The target, a response regulator receiver domain-containing protein from Desulfovibrionaceae, had this sequence: MEKSSKGIIKVLVVDDEERFRKTTVRMLKDKGLVVDDAADGAIALEKLAEGDFDVVLLDIKMPGLSGEETFHRIQQNSFDVETVFLSGHVSLNRAVDLIQHGAFDYILKPASFQDIFKKIQKAYDQKMLRNGKIDIHDLLSNPE

The starting design, a 63-residue minibinder, had this sequence: MFFVEGLDKKDRPFRVIGELIKVEKIASDTALVLFKDLSGRYVIVEISKQDVDTGKIRMEFIQ

Modelled complex:
């Protein structure tokens, strides 16, 4: 019986706040994920074009190219990535709109690492199911 | 793309061919799955592990 080959979750963390971004990268790497980061949307789009990411953790409120503008470009380029937004209270209505337009979910700031990790895992599962890499029974057999 | 068929909550046969848009677990053994069919209509299917195990609902990936 051949073992199913599952990739390791590859995450791009996009946030202009360096301390949060670097801490999140370190904690996700400690969980065994492959993680890269970007300080702004333009860099994020370059890395998405060059790499195979499963999940993008994307801050909505960034100087320059905003999270919303970055997400629209992700969709325009048809990158096969699930987007999880980081949202402050003032941008929550925008986060809800973006989910209605195809983002996976959002996380309210201040965000616990546990919440971030759980959302990333769920986004990965959805991508795998959508691409036929797991079936619905596999998803329903996981305790979380 | 997916092919999904089975019996709904009222035991009526149903069939969906389309794109998986979103999946959300609502319990440890149950998910709501949103599909966009070939006509562009949105269809929500509730799928439990029991539905799959008993064959009440079958969900198959189409290349």
């Amino acid at each position: 019986m051949e073992k199913s080959s599952k990739g390791i979750i590859k995450v791009l963390v996009v946030d202009d706040e360096e301390r949060f971004r670097k801490t999140t990268v370190r904690m996700l790497k400690d969980k065994g994920l492959v993680v890269d980061d970007a300080a702004d949307g333009a860099i994020a789009l370059e890395k998405l074009a060059e790499g195979d990411f499963d999940v993008v953790l994307l801050d909505i409120k960034m100087p320059g190219l905003s999270g919303e503008e970055t997400f629209h470009r992700i969709q325009q380029n048809s990158f096969d990535v699930e987007t999880v937004f980081l949202s402050g209270h003032v941008s929550l209505n925008r986060a809800v709109d973006l989910i209605q337009h195809g983002a996976f979910d959002y996380i309210l700031k201040p965000a616990s690492f546990q919440d971030i990790f759980k959302k990333i895992q769920k986004a990965y599962d959805q991508k795998m199911l959508r691409n036929g890499k797991i079936d619905i029974h596999d998803l329903l057999s996981n305790p979380e | 793309m997916f092919f999904v068929e089975g019996l709904d909550k009222k035991d009526r046969p149903f069939r969906v061919i389309g794109e998986l848009i979103k999946v959300e677990k609502i319990a440890s053994d149950t998910a709501l799955v949103l599909f966009k069919d070939l006509s562009g209509r949105y269809v929500i299917v509730e799928i439990s592990k029991q539905d799959v195990d008993t064959g009440k609902i079958r969900m198959e990936f189409i290349q």

The site comprised target residues around F104, a helical stretch including Q126, L129 and R130, and the C-terminal region from I136 to E144. The binder met it mainly with its second strand, helped by its first and fifth strands and its helix. Below, residue numbers up to 63 belong to the binder and higher ones to the target. All structures and outcomes were computed, and no judgment of interface quality was checked by experiment.

The mutant F2L/S48K was predicted to be damaging relative to the starting design. F2, on the first strand, had rested against the target's R130, while S48, on the fourth, had grazed L140. The mutant could not be placed reliably on the target, so its contacts were unknown. Leucine may have covered the long arginine side chain less well than a flat ring, or lysine may have crowded L140.

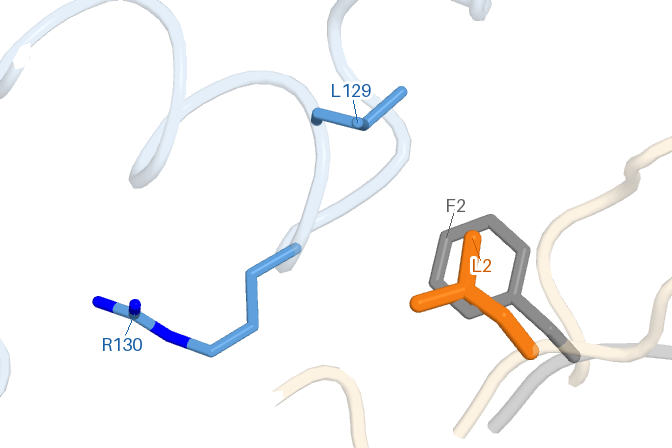
F2L is shown near L129 and R130, with the old side chain in gray, the new one in orange and target residues in blue. These views use one predicted model apiece and draw its polar contacts as dashes; the description keeps to bonds found in a majority of the models.

K22R/S48T was predicted to be tolerated, with no net change. On the second strand, arginine kept the lysine's hydrogen bond to the target's F104 backbone, and T48 stayed at the margin of L140. Binder I47 gained a contact with I136 while K49 lost one with H137. These conservative replacements were not kept.

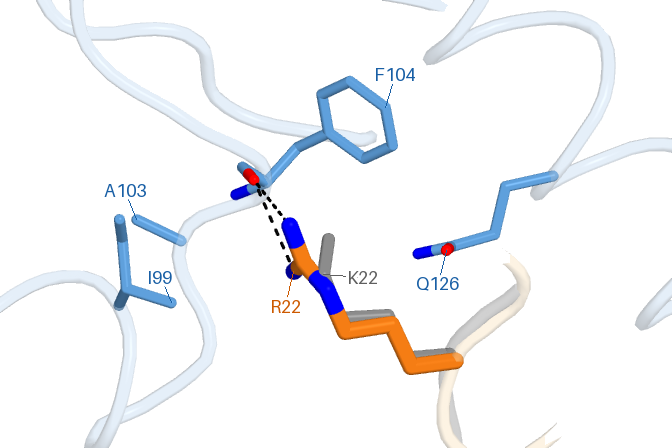
K22R is shown with the target's I99, A103, F104 and Q126.

For K25H/M59W, the prediction was a damaging effect. K25, on the second strand, had lain against L139 and E144 and hydrogen-bonded to the N142 backbone. M59, on the fifth, had touched the hydrophobic L129 and I136. No dependable complex emerged, perhaps because histidine lacked lysine's reach or tryptophan was too bulky to replace a flexible methionine.

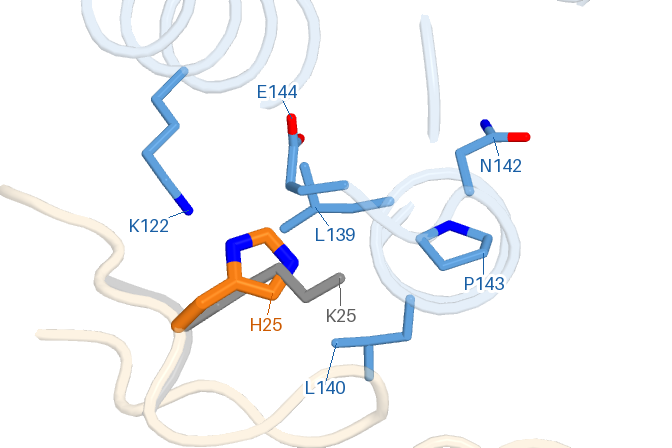
K25H appears with the target's K122, L139, L140 and N142 to E144.

K22V/F61D was predicted to be severely damaging, and its binding mode was uncertain. The valine side chain could not donate the hydrogen bond that K22 had made to F104. On the fifth strand, aspartate put a small charged group where the F61 ring had covered the target's N131 and G132. Either loss could have mattered.

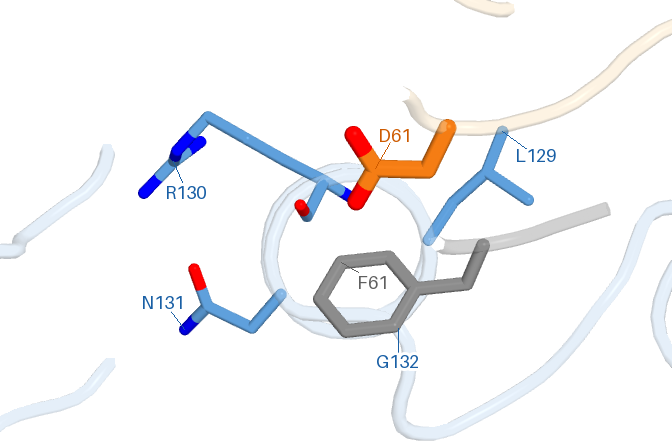
F61D is drawn beside target residues L129 to G132.

A severely damaging result was also predicted for V23L/F61V. V23, on the second strand, had formed a backbone hydrogen bond to Q126 and nestled among Q126, L129 and L139. The mutant had no trustworthy placement. Although both positions remained hydrophobic, leucine may have overfilled the first and valine underfilled the second.

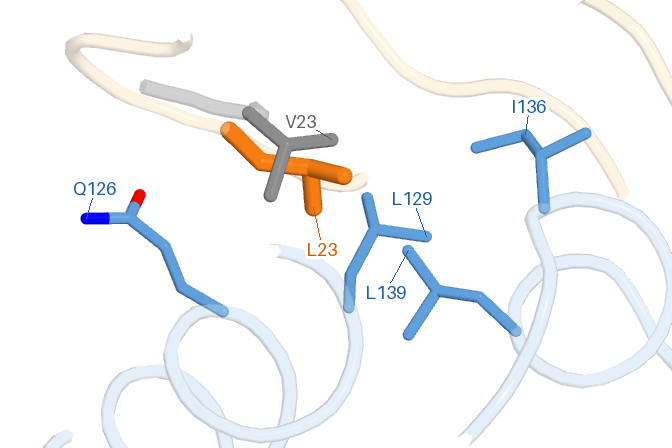
V23L is shown among the target's Q126, L129, I136 and L139.

I21T/T30D was predicted to be severely damaging. I21, on the second strand, and T30, on the third, had only brushed Q126 and L140, respectively. Such faint contacts did not explain why the mutant could no longer be positioned with confidence.

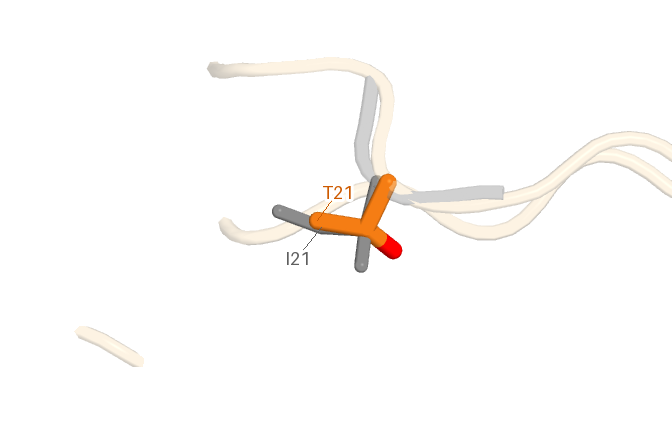
I21T is shown with no target residue near enough to draw.

With K22P/K49R, the predicted effect was severely damaging, and no reliable complex was obtained. Proline removed the side chain that bonded to F104 and, lacking a backbone NH, may have distorted the second strand. In the helix, arginine preserved the charge of K49 but brought a broader tip to a position that had touched the target's H137.

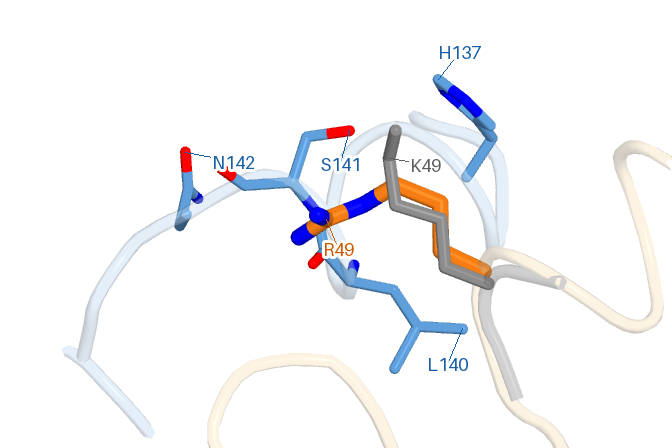
K49R, overlaid on the earlier design's pose, appears with the target's H137 and L140 to N142.

A31E/D53Y was likewise predicted to be severely damaging. A31, on the third strand, had been at the edge of L140, and the helix residue D53 had hydrogen-bonded to H137. The new contacts could not be established. Glutamate may have been too large and polar beside the leucine, or tyrosine a poor substitute for a compact carboxylate.

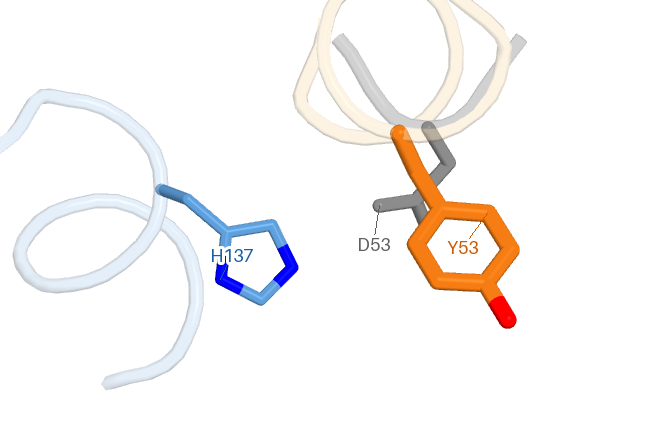
D53Y, overlaid on the earlier design's pose, appears with the target's H137.

The pair K49Y/D53E proved severely damaging in the prediction. It altered two helix residues that had met H137 and left the binder's placement unresolved. Glutamate retained the acidic group, so the exchange of a flexible lysine for a rigid ring was the more drastic change, though the two were not tested separately.

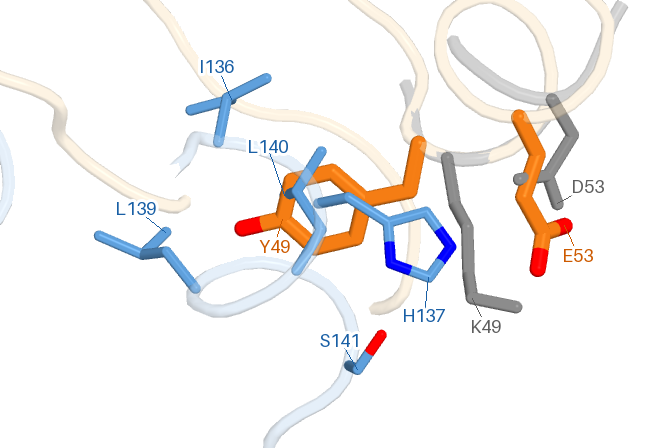
K49Y and D53E are overlaid on the earlier design's pose, near the target's I136, H137 and L139 to S141.

F2D/F61L was predicted to be severely damaging. It removed both the ring against R130 and the ring over N131 and G132, and gave no credible complex. Aspartate could in principle pair with arginine, but complementary charge evidently did not rescue this combination.

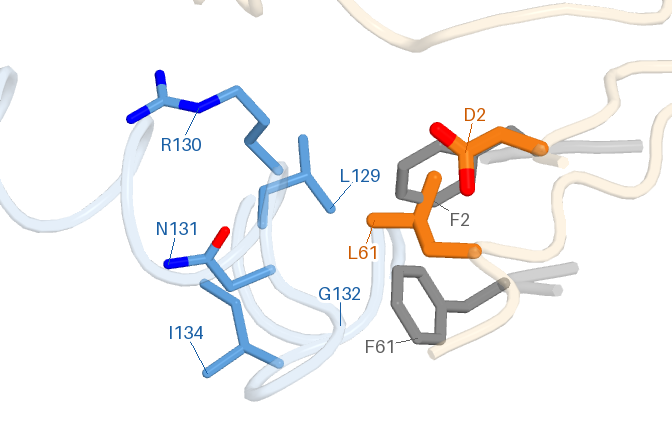
F61L and F2D are overlaid on the earlier design's pose, near the target's L129 to G132 and I134.

K22R/V52L was predicted to be tolerated, leaving the design about level. R22 bonded to the backbones of both A103 and F104, and L52, in the helix, reached I136 as well as the valine's partner H137. Binder S28 and D29 picked up contacts with S141 and P143, but K25 traded its bond to N142 for one to L139, and K49 lost H137. Gains and losses apparently balanced, and the starting design was retained.

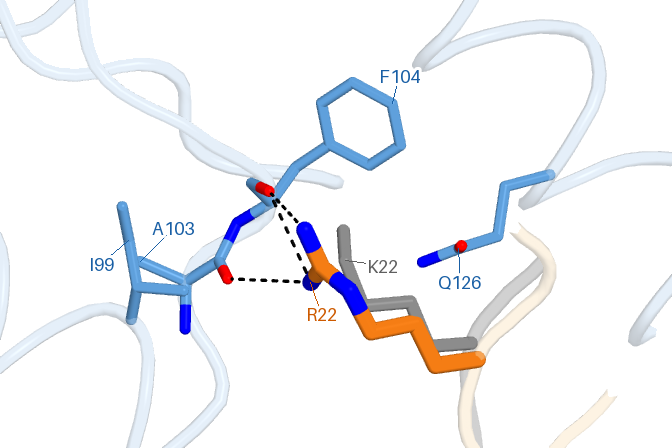
K22R is drawn near the target's I99, A103, F104 and Q126.

Predictions marked F2P/V33M as severely damaging, with no well-defined binding mode. Proline took away the ring beside R130 and was ill suited to a strand. Methionine lengthened a third-strand residue that had only skimmed I136, possibly crowding that region.

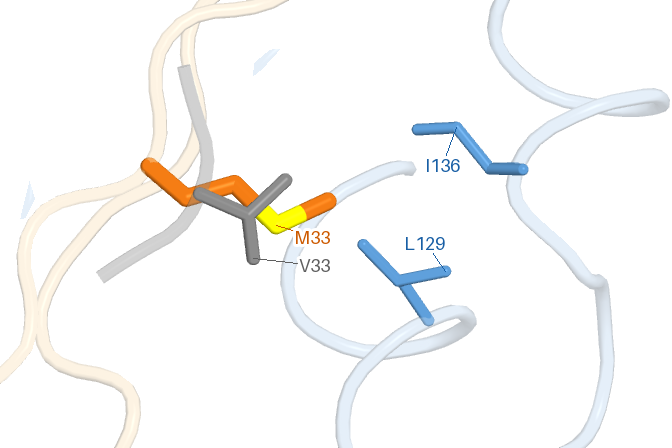
V33M is shown with the target's L129 and I136.

I21K/K25R was predicted to be advantageous. K21, like the isoleucine, hardly met Q126. R25, however, hydrogen-bonded to the backbones of L139, L140 and N142, whereas lysine had bonded only to N142, and it lay against L140 and E144. Binder I47 and K49 also gained contacts with I136 and L140. Arginine's several donors suit a cluster of backbone carbonyls, which plausibly explained the gain, although neither replacement was tested alone. This mutant became the best design so far.

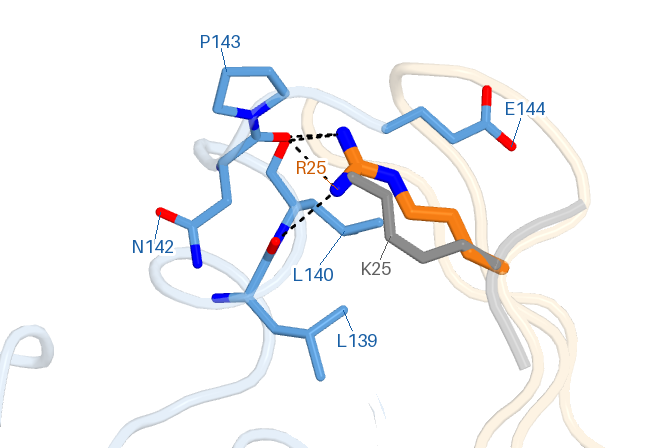
K25R is shown with the target's L139, L140 and N142 to E144.

Against that design, S48A/V52T was predicted to be damaging. A48 remained peripheral to L140, and T52 still touched H137. R25 even gained a salt bridge to E144, and K49 a contact with S141, so the contacts did not account for the decline. Threonine's greater polarity and lower helix propensity may have contributed.

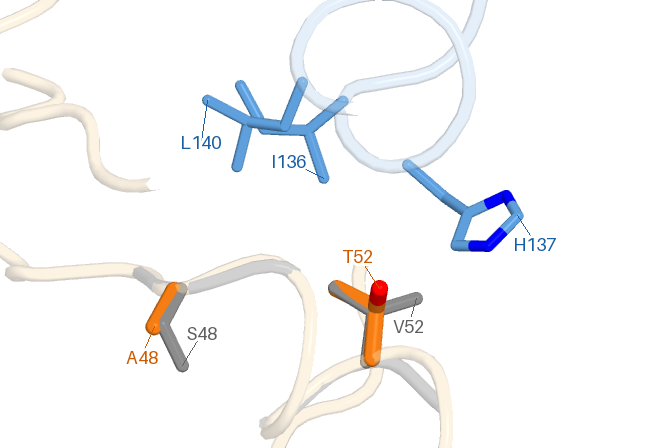
V52T and S48A appear with the target's I136, H137 and L140.

K22R/D53E came out as advantageous in the prediction. R22 preserved the bond to the F104 backbone. E53 kept the hydrogen bond to H137 and, being one methylene longer, also leaned against it, while K49 gained a contact with S141. Since K22R had appeared in two neutral mutants, glutamate was a plausible contributor, but it was not isolated and had also been part of the damaging K49Y/D53E. Both replacements were carried into the best design so far.

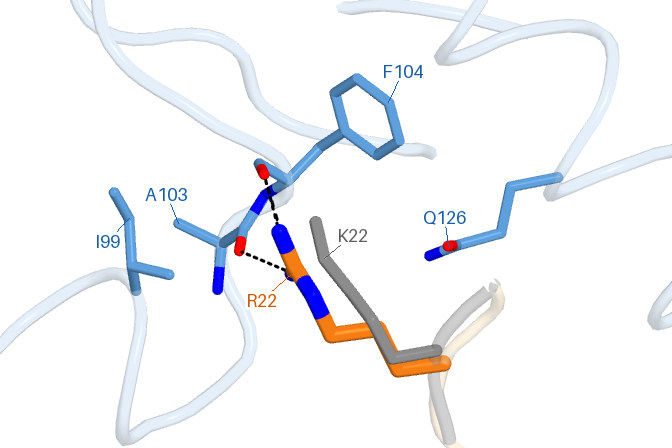
K22R appears beside the target's I99, A103, F104 and Q126.

R25Q/K49Q was predicted to be severely damaging, and the binder could not be located reliably. R25 had supplied the backbone bonds near the target's C terminus, and K49 had lain along H137, L140 and S141. Glutamine is shorter than either and uncharged, so it probably could not maintain both sets of contacts.

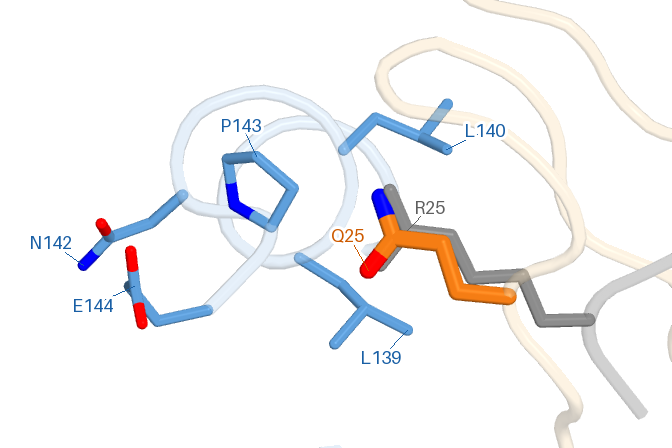
R25Q is drawn with the target's L139, L140 and N142 to E144.

For F2H/L34K, the predicted effect was advantageous. H2 kept a flat ring against R130 and added a hydrogen bond to the L129 backbone, which a phenyl ring cannot make. Position 34, on the third strand, had no persistent target contact as leucine or lysine. Histidine thus offered the more direct explanation, though an indirect effect of K34 remained possible. Both joined the best design so far.

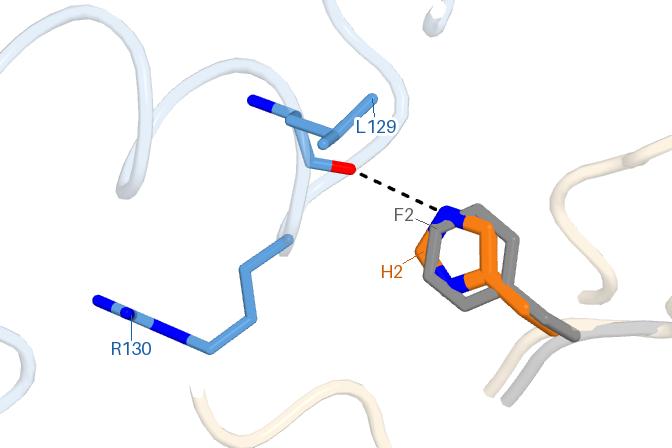
F2H is shown beside the target's L129 and R130.

R25F/D29T was predicted to be severely damaging. Phenylalanine touched L139 and L140 and removed a positive charge near the target's K122, but it forfeited all three backbone hydrogen bonds and the E144 contact. Binder V23 also lost its packing against Q126 and L139, and I47 against I136. T29, in a loop, remained marginal to L140, which suggested that hydrophobic contact at position 25 could not replace the arginine's bonds.

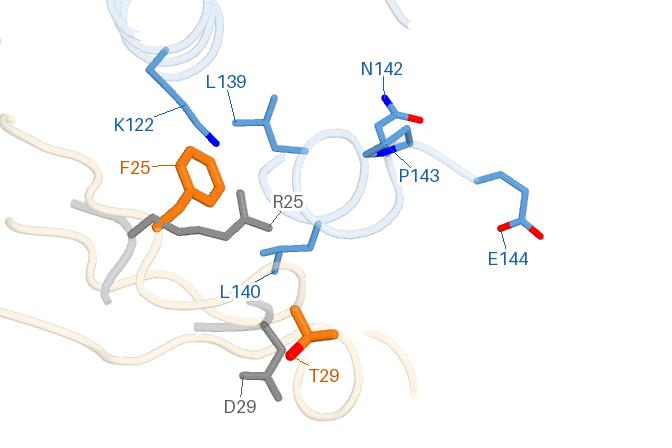
R25F and D29T appear with the target's K122, L139, L140 and N142 to E144.

S28H/E53L was predicted to be damaging. The loop residue S28 had grazed L140 and E144, and histidine grazed only L140. L53 still lay against H137 but could not hydrogen-bond to it, a likely reason for the decline. Neither replacement was kept.

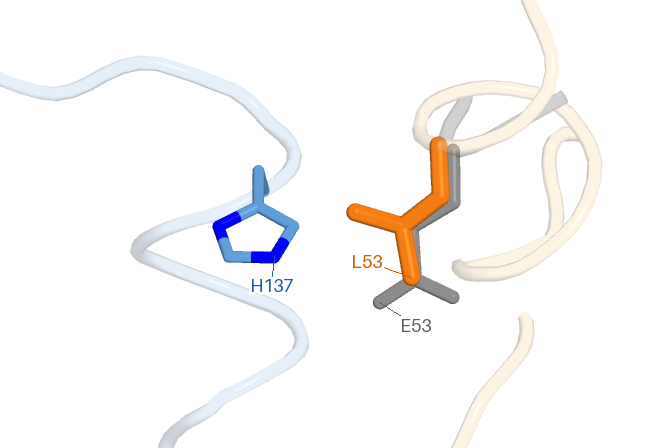
E53L is shown with the target's H137.

The best design overall carried F2H/I21K/K22R/K25R/L34K/D53E and was predicted to be far better than the start, with a confidently modelled interface. Its sequence was: MHFVEGLDKKDRPFRVIGELKRVERIASDTALVKFKDLSGRYVIVEISKQDVETGKIRMEFIQ

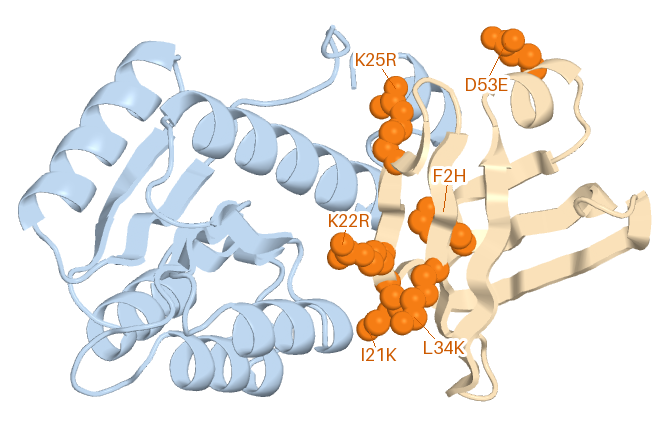
The final complex is shown with the target in pale blue, the binder in pale orange and side chains that differ from the start as orange spheres.

Taken together, the predictions favored a hydrophobic center surrounded by hydrogen bonds, many to the target's backbone. Binder L20, V23, I47 and M59 covered the target's L129, I136 and L139, with F61 over N131 and G132. Around them, the preferred residues were arginine at 25 for the backbone of L139, L140 and N142, lysine or arginine at 22 for that of F104, and a hydrogen-bonding ring at 2 for L129 and R130. The target's H137 was best served by lysine at 49, a small hydrophobic residue at 52 and an acid, preferably glutamate, at 53.

The predictions disfavored mutants that put proline in a strand, removed the ring at 2 or 61, enlarged V23 or M59, replaced K49, or exchanged the hydrogen-bonding side chains at 22, 25 or 53 for hydrophobic ones. Because every mutant carried two replacements, these preferences remained inferences from pairs.